The target was a CXXC motif containing zinc binding protein from flowering plants (Mesangiospermae), possibly a single domain of it.

Target sequence: MVKFLLQITAELENLTDLQPQDGCDDPNFSYLFKLKCERCGEVSQRETCVSLNETVPLPVGKGTANLIQKCKFCERDGMIMMHPGRGKPLTQETSEARQFAPLMMFECRGYEPVDYKLVDILL

Starting 70-residue minibinder: NSIIIIEASKEPLDGGPKKTRPLRARLVSSTDKEVIIEIEGRRYRLEKDVPDSPGLRFVPLIKFKLKELN

Predicted complex (target, then binder):
């Protein structure tokens, strides 16, 4: 399995601690990206949405994942597990140094996230 | 209640050229301690660095990056 860290930075003025409203580990905060199959190289047509509160049981054992999905082309199984406790608010000091703060860690098997984007809403 | 247009960018995973686009950010609330904004349906909280400062005028540049860990 491979670990990916989503990070954020911003230009802050007279502000600090940029973060999701209910914290970096908000179970309802969702992330959206496309997945590349490691076996056949096909990229999903639709974005995959994951959040901490969306879990499925592992096929074997007692654990869970946030996504289990077969590749539409080669049928290889893959999974995504989200790891809470890795995120930090973006401080003004980090912003002034033009550095990034971590938001969320994703651990992936069979897939590589390749085109994350912000989640669009209906307006 | 206010809607502002901000510039946002996403760092490409493959090191290609940066892309920016305008996004709608909504100022949801501003108190003496904090500001809540909404960007693409997601709410973020920022704390005021100095109590009773004028607050957020805008967050002109927000960047996201996805990094593979070794």
């Amino acid at each position: 399995m491979v670990k990916f860290l989503l990070q954020i930075t911003a230009e802050l003025e007279n502000l600090t601690d940029l973060q999701p409203q209910d914290g970096c580990d908000d179970p309802n905060f969702s992330y959206l990206f496309k997945l590349k199959c490691e076996r056949c190289g096909e990229v999903s047509q639709r974005e995959t949405c994951v959040s901490l509160n969306e879990t499925v049981p592992l096929p074997v054992g007692k654990g869970t994942a946030n996504l289990i999905q077969k590749c539409k082309f080669c049928e290889r199984d893959g999974m995504i597990m989200m790891h809470p406790g890795r995120g930090k608010p973006l401080t003004q000091e980090t912003s002034e140094a033009r550095q990034f703060a971590p938001l969320m860690m994703f651990e992936c098997r069979g897939y590589e996230p390749v085109d994350y984007k912000l989640v669009d809403i209906l307006l | 209640n206010s809607i502002i247009i901000i510039e946002a960018s996403k760092e490409p995973l493959d090191g290609g050229p940066k892309k920016t686009r305008p996004l709608r950010a909504r100022l949801v609330s501003s108190t003496d301690k904090e500001v809540i904004i909404e960007i693409e349906g997601r709410r973020y909280r920022l704390e005021k660095d100095v109590p009773d400062s004028p607050g957020l005028r805008f967050v002109p540049l927000i960047k996201f990056k996805l990094k593979e860990l070794n």

The site lay mostly along the target's β-strands, taking in the stretch from V2 to Q21 and nearby residues such as F29, F100, L103 and Y116. In the starting model, the binder's fifth strand made backbone hydrogen bonds with the target between K3 and E11, while its fourth strand and the following loop did so between target N14 and Q21. All structures and effects described here came from computation, and none was measured in an experiment.

## Design 1: R21N/R24M

Computed binding went down with R21N/R24M, and the starting design remained the running best. Neither loop arginine had been in steady contact with the target, yet the variant could not be placed on it reliably. Losing these side chains may have affected the binder's own fold or charge, but the contacts offered no explanation.

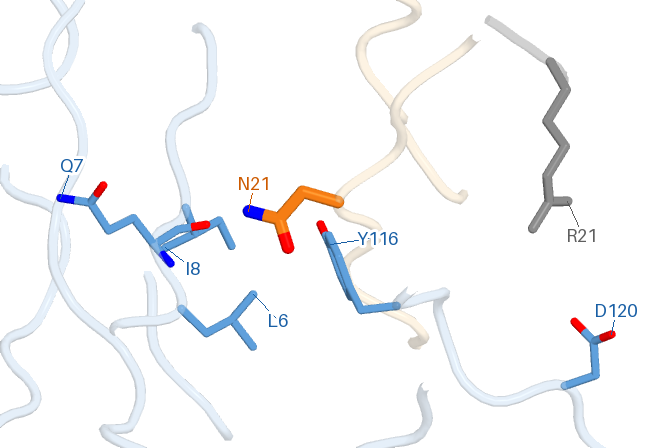
Binder R21N, overlaid on the earlier design's pose, with the old side chain in gray, the new one in orange and target L6, Q7, I8, Y116 and D120 in blue. In every panel, a dashed line is a polar contact in that particular model; the text follows the consensus of the predictions, so the two can differ.

## Design 2: R43N/D49L

The R43N/D49L design was predicted to bind more tightly and became the running best. On the fourth strand, N43 kept the arginine's backbone pairing and packing with target Q21 and added a hydrogen bond to it. In the following loop, L49 kept the aspartate's contacts with target N14 and also rested against L15, T16 and Q92. A short amide suits a glutamine partner, and leucine is easier to bury than a carboxylate, so either mutation or both could have helped.

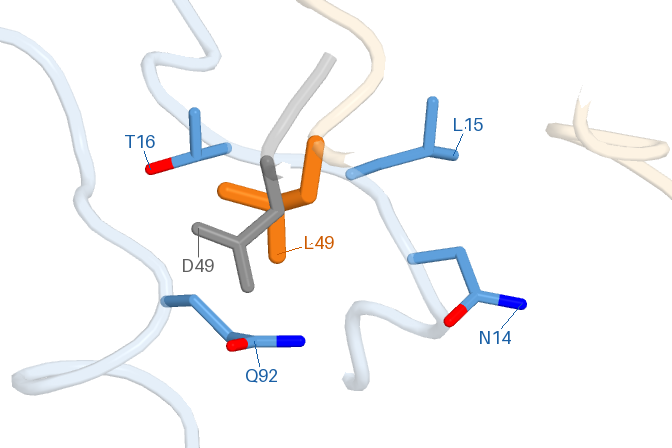
Binder D49L beside target N14, L15, T16 and Q92.

## Design 3: R21E/E68F

The calculation disfavored R21E/E68F, and the pair was dropped. Binder position 21 had no lasting target contact before or after. On the fifth strand, F68 lay against target V2 and F4 as the glutamate had, so the ring found no new partner. Elsewhere, binder K10 regained a hydrogen bond to the backbone of target Y116, seen in the starting design. None of this explained the decline or tied it to one mutation.

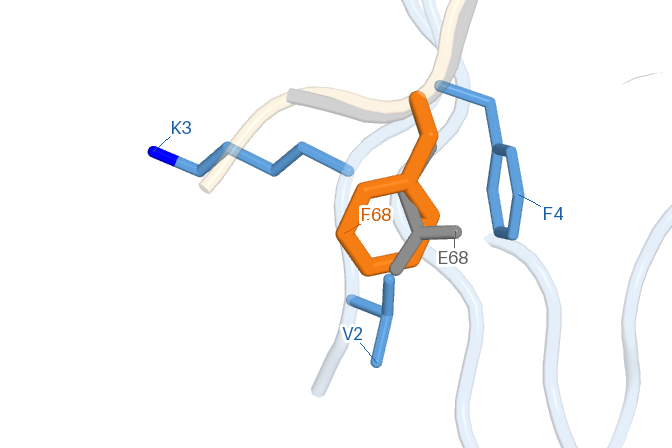
Binder E68F with target V2, K3 and F4.

## Design 4: K10V

K10V was computed to be unfavorable and was not kept. This first-strand lysine had no steady contact in the running best, and valine only grazed target Y116. Since the lysine had reached the Y116 backbone in other models, a short nonpolar side chain may have removed an occasional polar interaction.

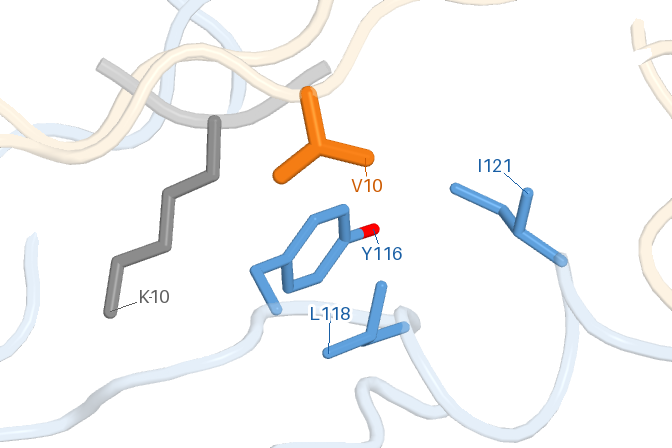
Binder K10V near target Y116, L118 and I121, with the old binder overlaid on the new pose.

## Design 5: L49E/K67E

With L49E/K67E, computed binding went down sharply, and the running best stood. Binder L49 had been nestled against target N14, L15, T16 and Q92, and K67 on the fifth strand had paired with the backbone of target L5. The variant gave no dependable model of the complex. Returning an acid to position 49 plausibly cost packing, although the charge reversal at 67 could also have contributed.

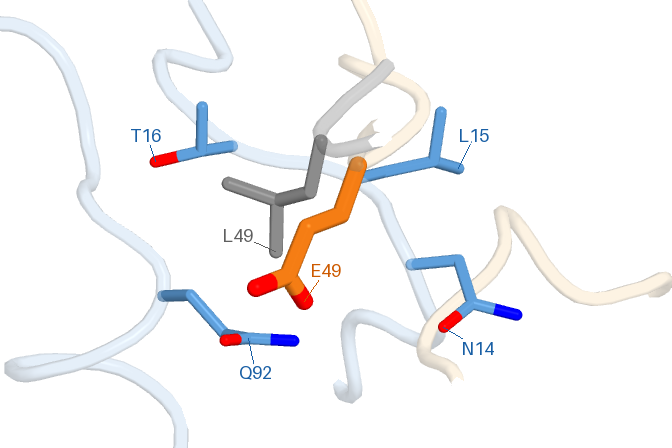
Binder L49E, overlaid on the earlier pose, among target N14, L15, T16 and Q92.

## Design 6: K65T

K65T left computed binding about the same and was not carried forward. Threonine preserved the fifth strand's backbone pairing with target Q7 and the contact with F100, but lacked the lysine's packing against Q7. Binder F58 meanwhile picked up a contact with target E13. Threonine sits comfortably in β-strands, which may be why it was tolerated.

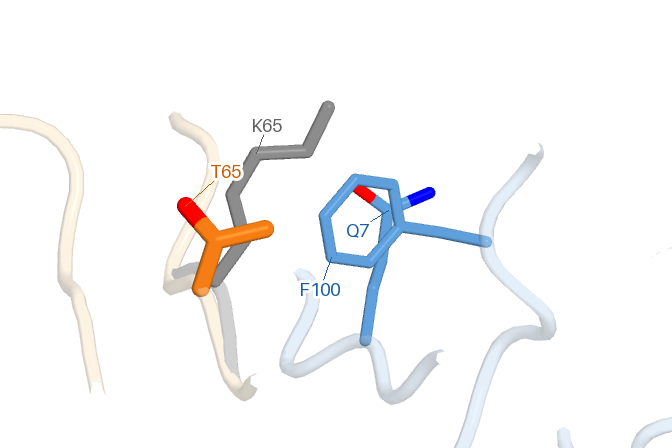
Binder K65T next to target Q7 and F100.

## Design 7: L66V

The L66V design was predicted to bind much more weakly and was set aside. From the fifth strand, L66 had reached a hydrophobic patch formed by target F4, L6 and P113. With valine, the binder's placement became uncertain. Valine is also nonpolar but is shorter and branches closer to the backbone, suggesting that the patch needed leucine's reach or shape.

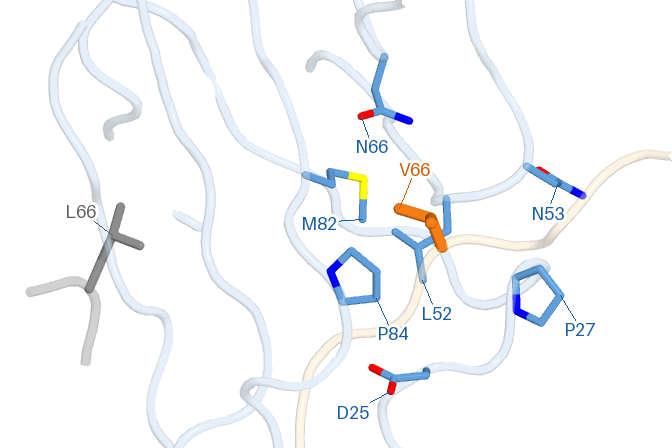
Binder L66V, overlaid on the earlier pose, with target D25, P27, L52, N53, N66, M82 and P84 drawn.

## Design 8: R45F

R45F was strongly disfavored by the calculation and was discarded. On the fourth strand, R45 had paired with the backbone of target Q19 and lain against Q21. No reliable bound arrangement emerged with phenylalanine. A rigid, nonpolar ring may have been a poor match for these glutamines.

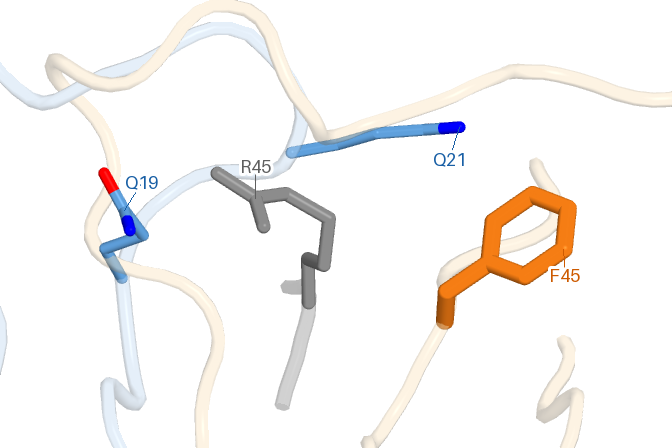
Binder R45F, overlaid on the earlier pose, beside target Q19 and Q21.

## Design 9: R45N

Computed binding fell steeply with R45N, so arginine stayed. The model was too uncertain to show whether the contacts with target Q19 and Q21 survived. Asparagine is small and polar, so ring bulk and hydrophobicity could not explain both results at this position. The loss of something arginine supplied seemed more likely.

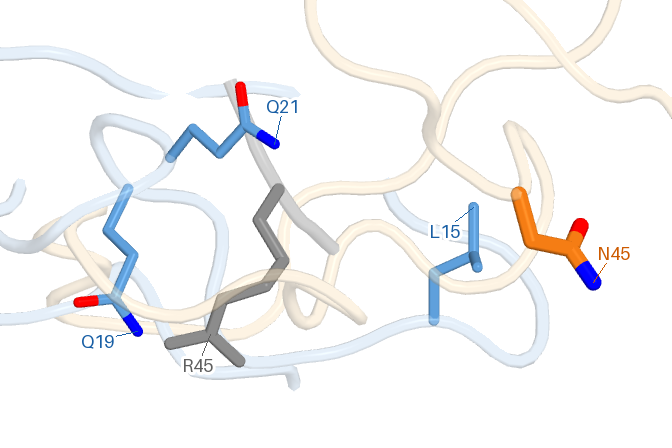
Binder R45N, overlaid on the earlier pose, with target L15, Q19 and Q21.

## Design 10: R45Q

R45Q was computed to be highly unfavorable, leaving the running best unchanged. Glutamine reaches farther than asparagine, but it too gave no trustworthy placement against target Q19 and Q21. All three replacements lacked arginine's length and positive charge, and either could have mattered, at the interface or within the binder. The arginine's modest contacts did not by themselves explain such large losses.

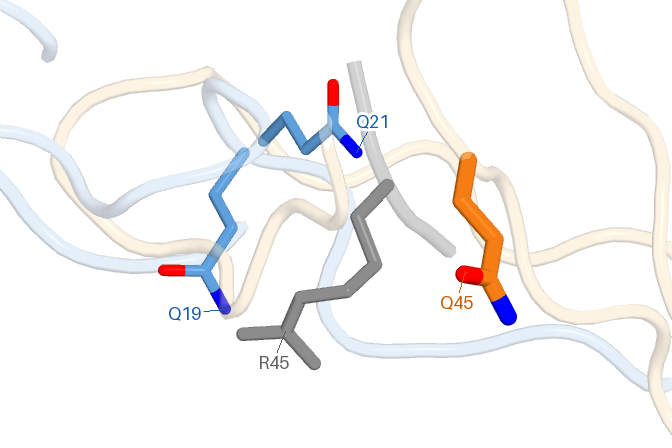
Binder R45Q, overlaid on the earlier pose, near target Q19 and Q21.

## Design 11: L46R

L46R was predicted to weaken binding greatly and was rejected. The fourth-strand leucine had sat against target L15 and L18, and the arginine variant could not be positioned with confidence. A long, charged side chain would probably be costly to bury against these leucines and would disturb their nonpolar packing.

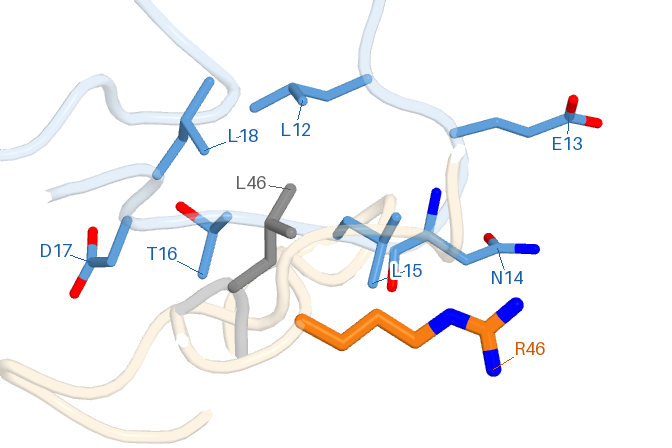
Binder L46R, overlaid on the earlier pose, along the target stretch from L12 to L18.

## Design 12: R42V/I62F

Computed binding went down with R42V/I62F, and neither mutation was retained. On the fourth strand, V42 still touched target F29 but lost the arginine's packing and hydrogen bonds with S30. On the fifth, F62 kept the isoleucine's contact with target A10 and exchanged I8 for L18. Binder F64 also lost target L103, while binder K10 gained a hydrogen bond to the target's Y116 backbone and binder R45 gained packing against target Q19. Lost polar contacts at 42 or crowding by the ring at 62 could each have been responsible.

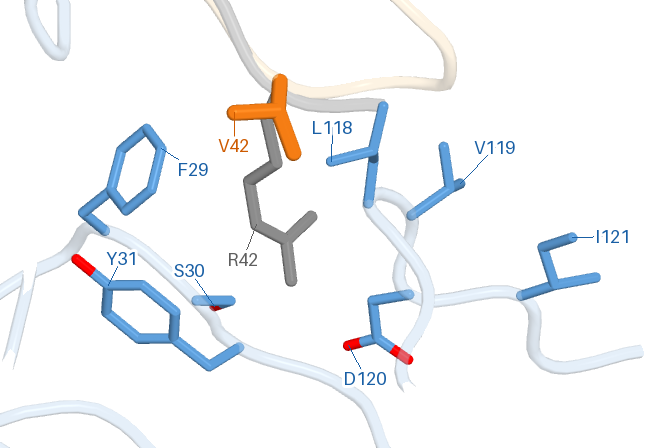
Binder R42V with target F29, S30, Y31 and L118 to I121.

## Design 13: F58Y

The calculation favored F58Y, which joined R43N/D49L in the running best. The fifth-strand phenylalanine had made no persistent target contact, whereas tyrosine formed a hydrogen bond to target E13. The added hydroxyl is a good donor for a carboxylate, and it probably gave the ring a way to engage this polar part of the site.

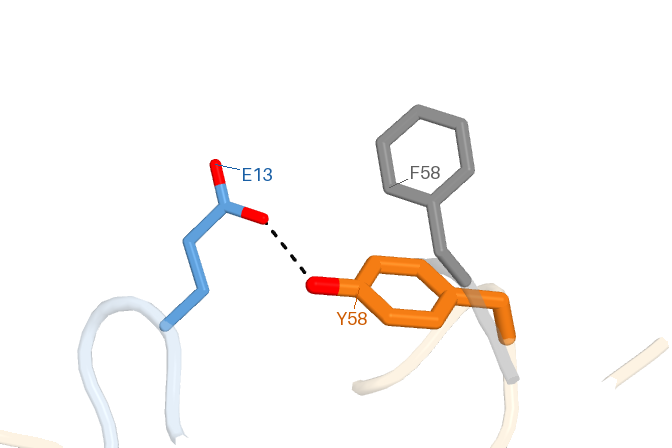
Binder F58Y and target E13.

## Design 14: P60A

Computed binding went up by a large margin with P60A, making this design the running best. The fifth-strand proline had only brushed target E11, and alanine made similarly light contact with E11, L12 and L15. The binder as a whole shifted, however. Its K10 gained a salt bridge with target D115, along with packing against Y116 and a hydrogen bond to that residue's backbone. Binder Y44 and E47 lost their packing against target F29 and D17, respectively.

Proline lacks a backbone NH and restricts a strand's shape. Replacing it may have let the strand settle better against the target, a likelier explanation than alanine's own faint contacts.

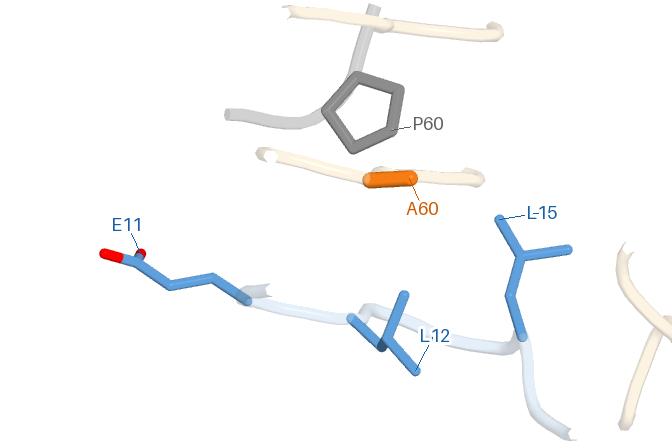
Binder P60A beside target E11, L12 and L15.

## Design 15: R21M/L61M

R21M/L61M was computed to be roughly neutral and was not adopted. Binder loop position 21 still had no steady target contact. On the fifth strand, M61 reproduced the leucine's backbone pairing and packing with target E11, consistent with an exchange between nonpolar side chains of similar size.

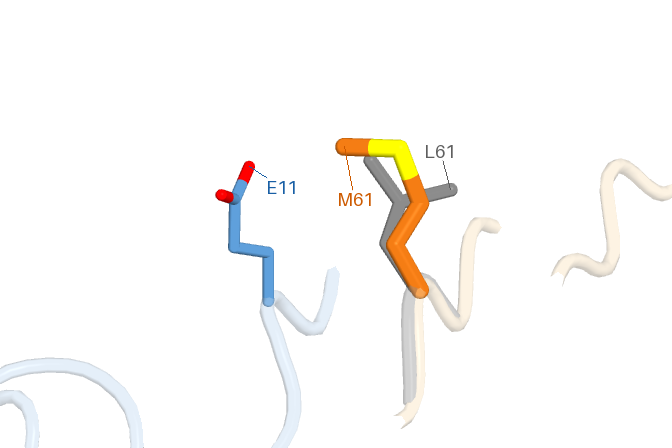
Binder L61M next to target E11.

## Design 16: V50I

The V50I design was predicted to bind about as tightly as the running best, so valine stayed. In the loop after the fourth strand, V50 had rested against target N14, which isoleucine only skimmed. The extra carbon apparently found no useful surface to cover.

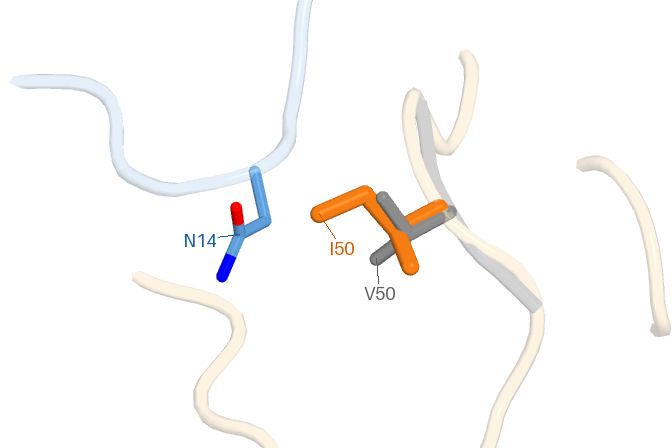
Binder V50I near target N14.

## Design 17: E11F

E11F in the binder was disfavored by the calculation and was dropped. The loop glutamate had made a backbone hydrogen bond to target Y116, while phenylalanine held no steady contact. Neighboring binder L13 lost its packing against target D115, although binder Y44 regained target F29. The mutation may have moved the loop, since a side chain can influence where its backbone lies.

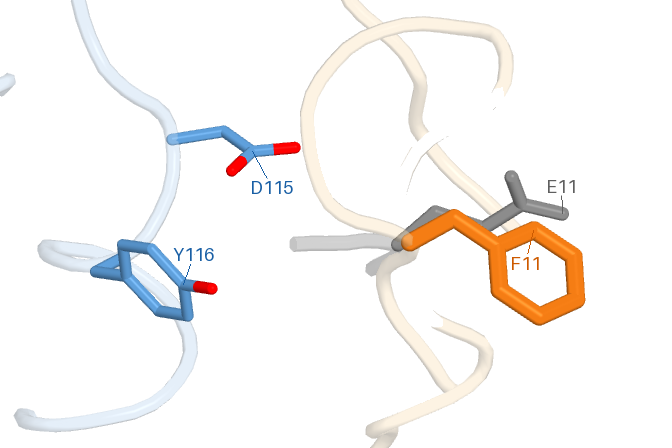
Binder E11F with target D115 and Y116.

## Design 18: R42H

Computed binding was essentially unchanged by R42H, and the running best stood. R42 had lain against target P20 and F29 and hydrogen-bonded to Y31 and the G23 backbone. Histidine instead packed against target F29, L118 and V119 and bonded to the S30 backbone, while binder Y44 recovered its contact with target F29. One mixture of packing and hydrogen bonding seemed to substitute for another.

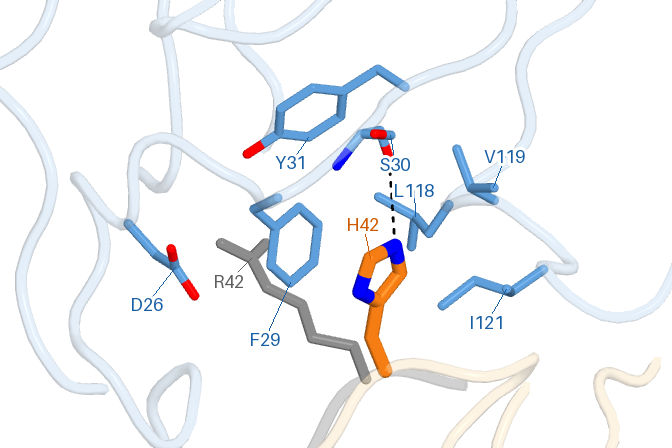
Binder R42H among target D26, F29, S30, Y31, L118, V119 and I121.

## The overall best design

Design 14, carrying R43N/D49L/F58Y/P60A, was the best overall. It was predicted to bind much more tightly than the starting design, and its interface was modelled with confidence.

Final sequence: NSIIIIEASKEPLDGGPKKTRPLRARLVSSTDKEVIIEIEGRNYRLEKLVPDSPGLRYVALIKFKLKELN

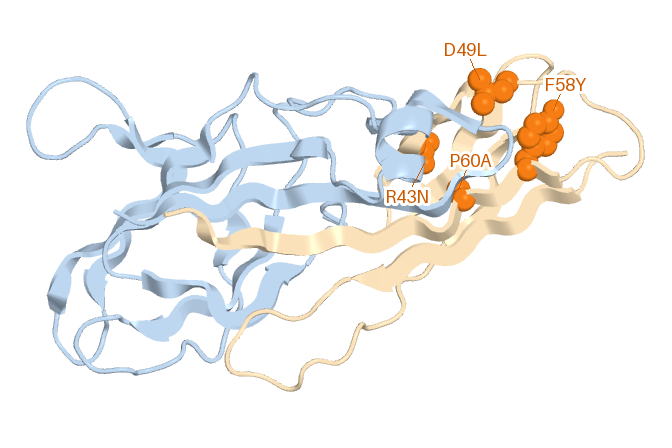
The whole final complex, with the target in pale blue, the binder in pale orange and the side chains that differ from the start as orange spheres.

## What the predictions favored

The predictions favored a binder that paired its fourth and fifth strands with the target's backbone and supported them with nonpolar side chains. Binder L46 met target L15 and L18, binder I62 and F64 covered the area around target I8, and binder L66 met target F4, L6, P113 and Y116. Alanine was strongly preferred to proline at binder position 60.

Around this core, the calculation favored binder N43 and L49 as a pair, arginine at 45, lysine at 10, glutamate at 11 and tyrosine at 58. In the final model, Y58 lay against target N14 and L15 while binder R57 formed a salt bridge with target E13, so the tyrosine's value may not have rested on its earlier hydrogen bond alone. Histidine at binder position 42, isoleucine at 50, methionine at 61 and threonine at 65 were tolerated without predicted gain.

The binder changes that the predictions most strongly argued against were putting arginine at 46, shortening L66 to valine, replacing R45 with phenylalanine or an amide, and placing glutamates at 49 and 67 together.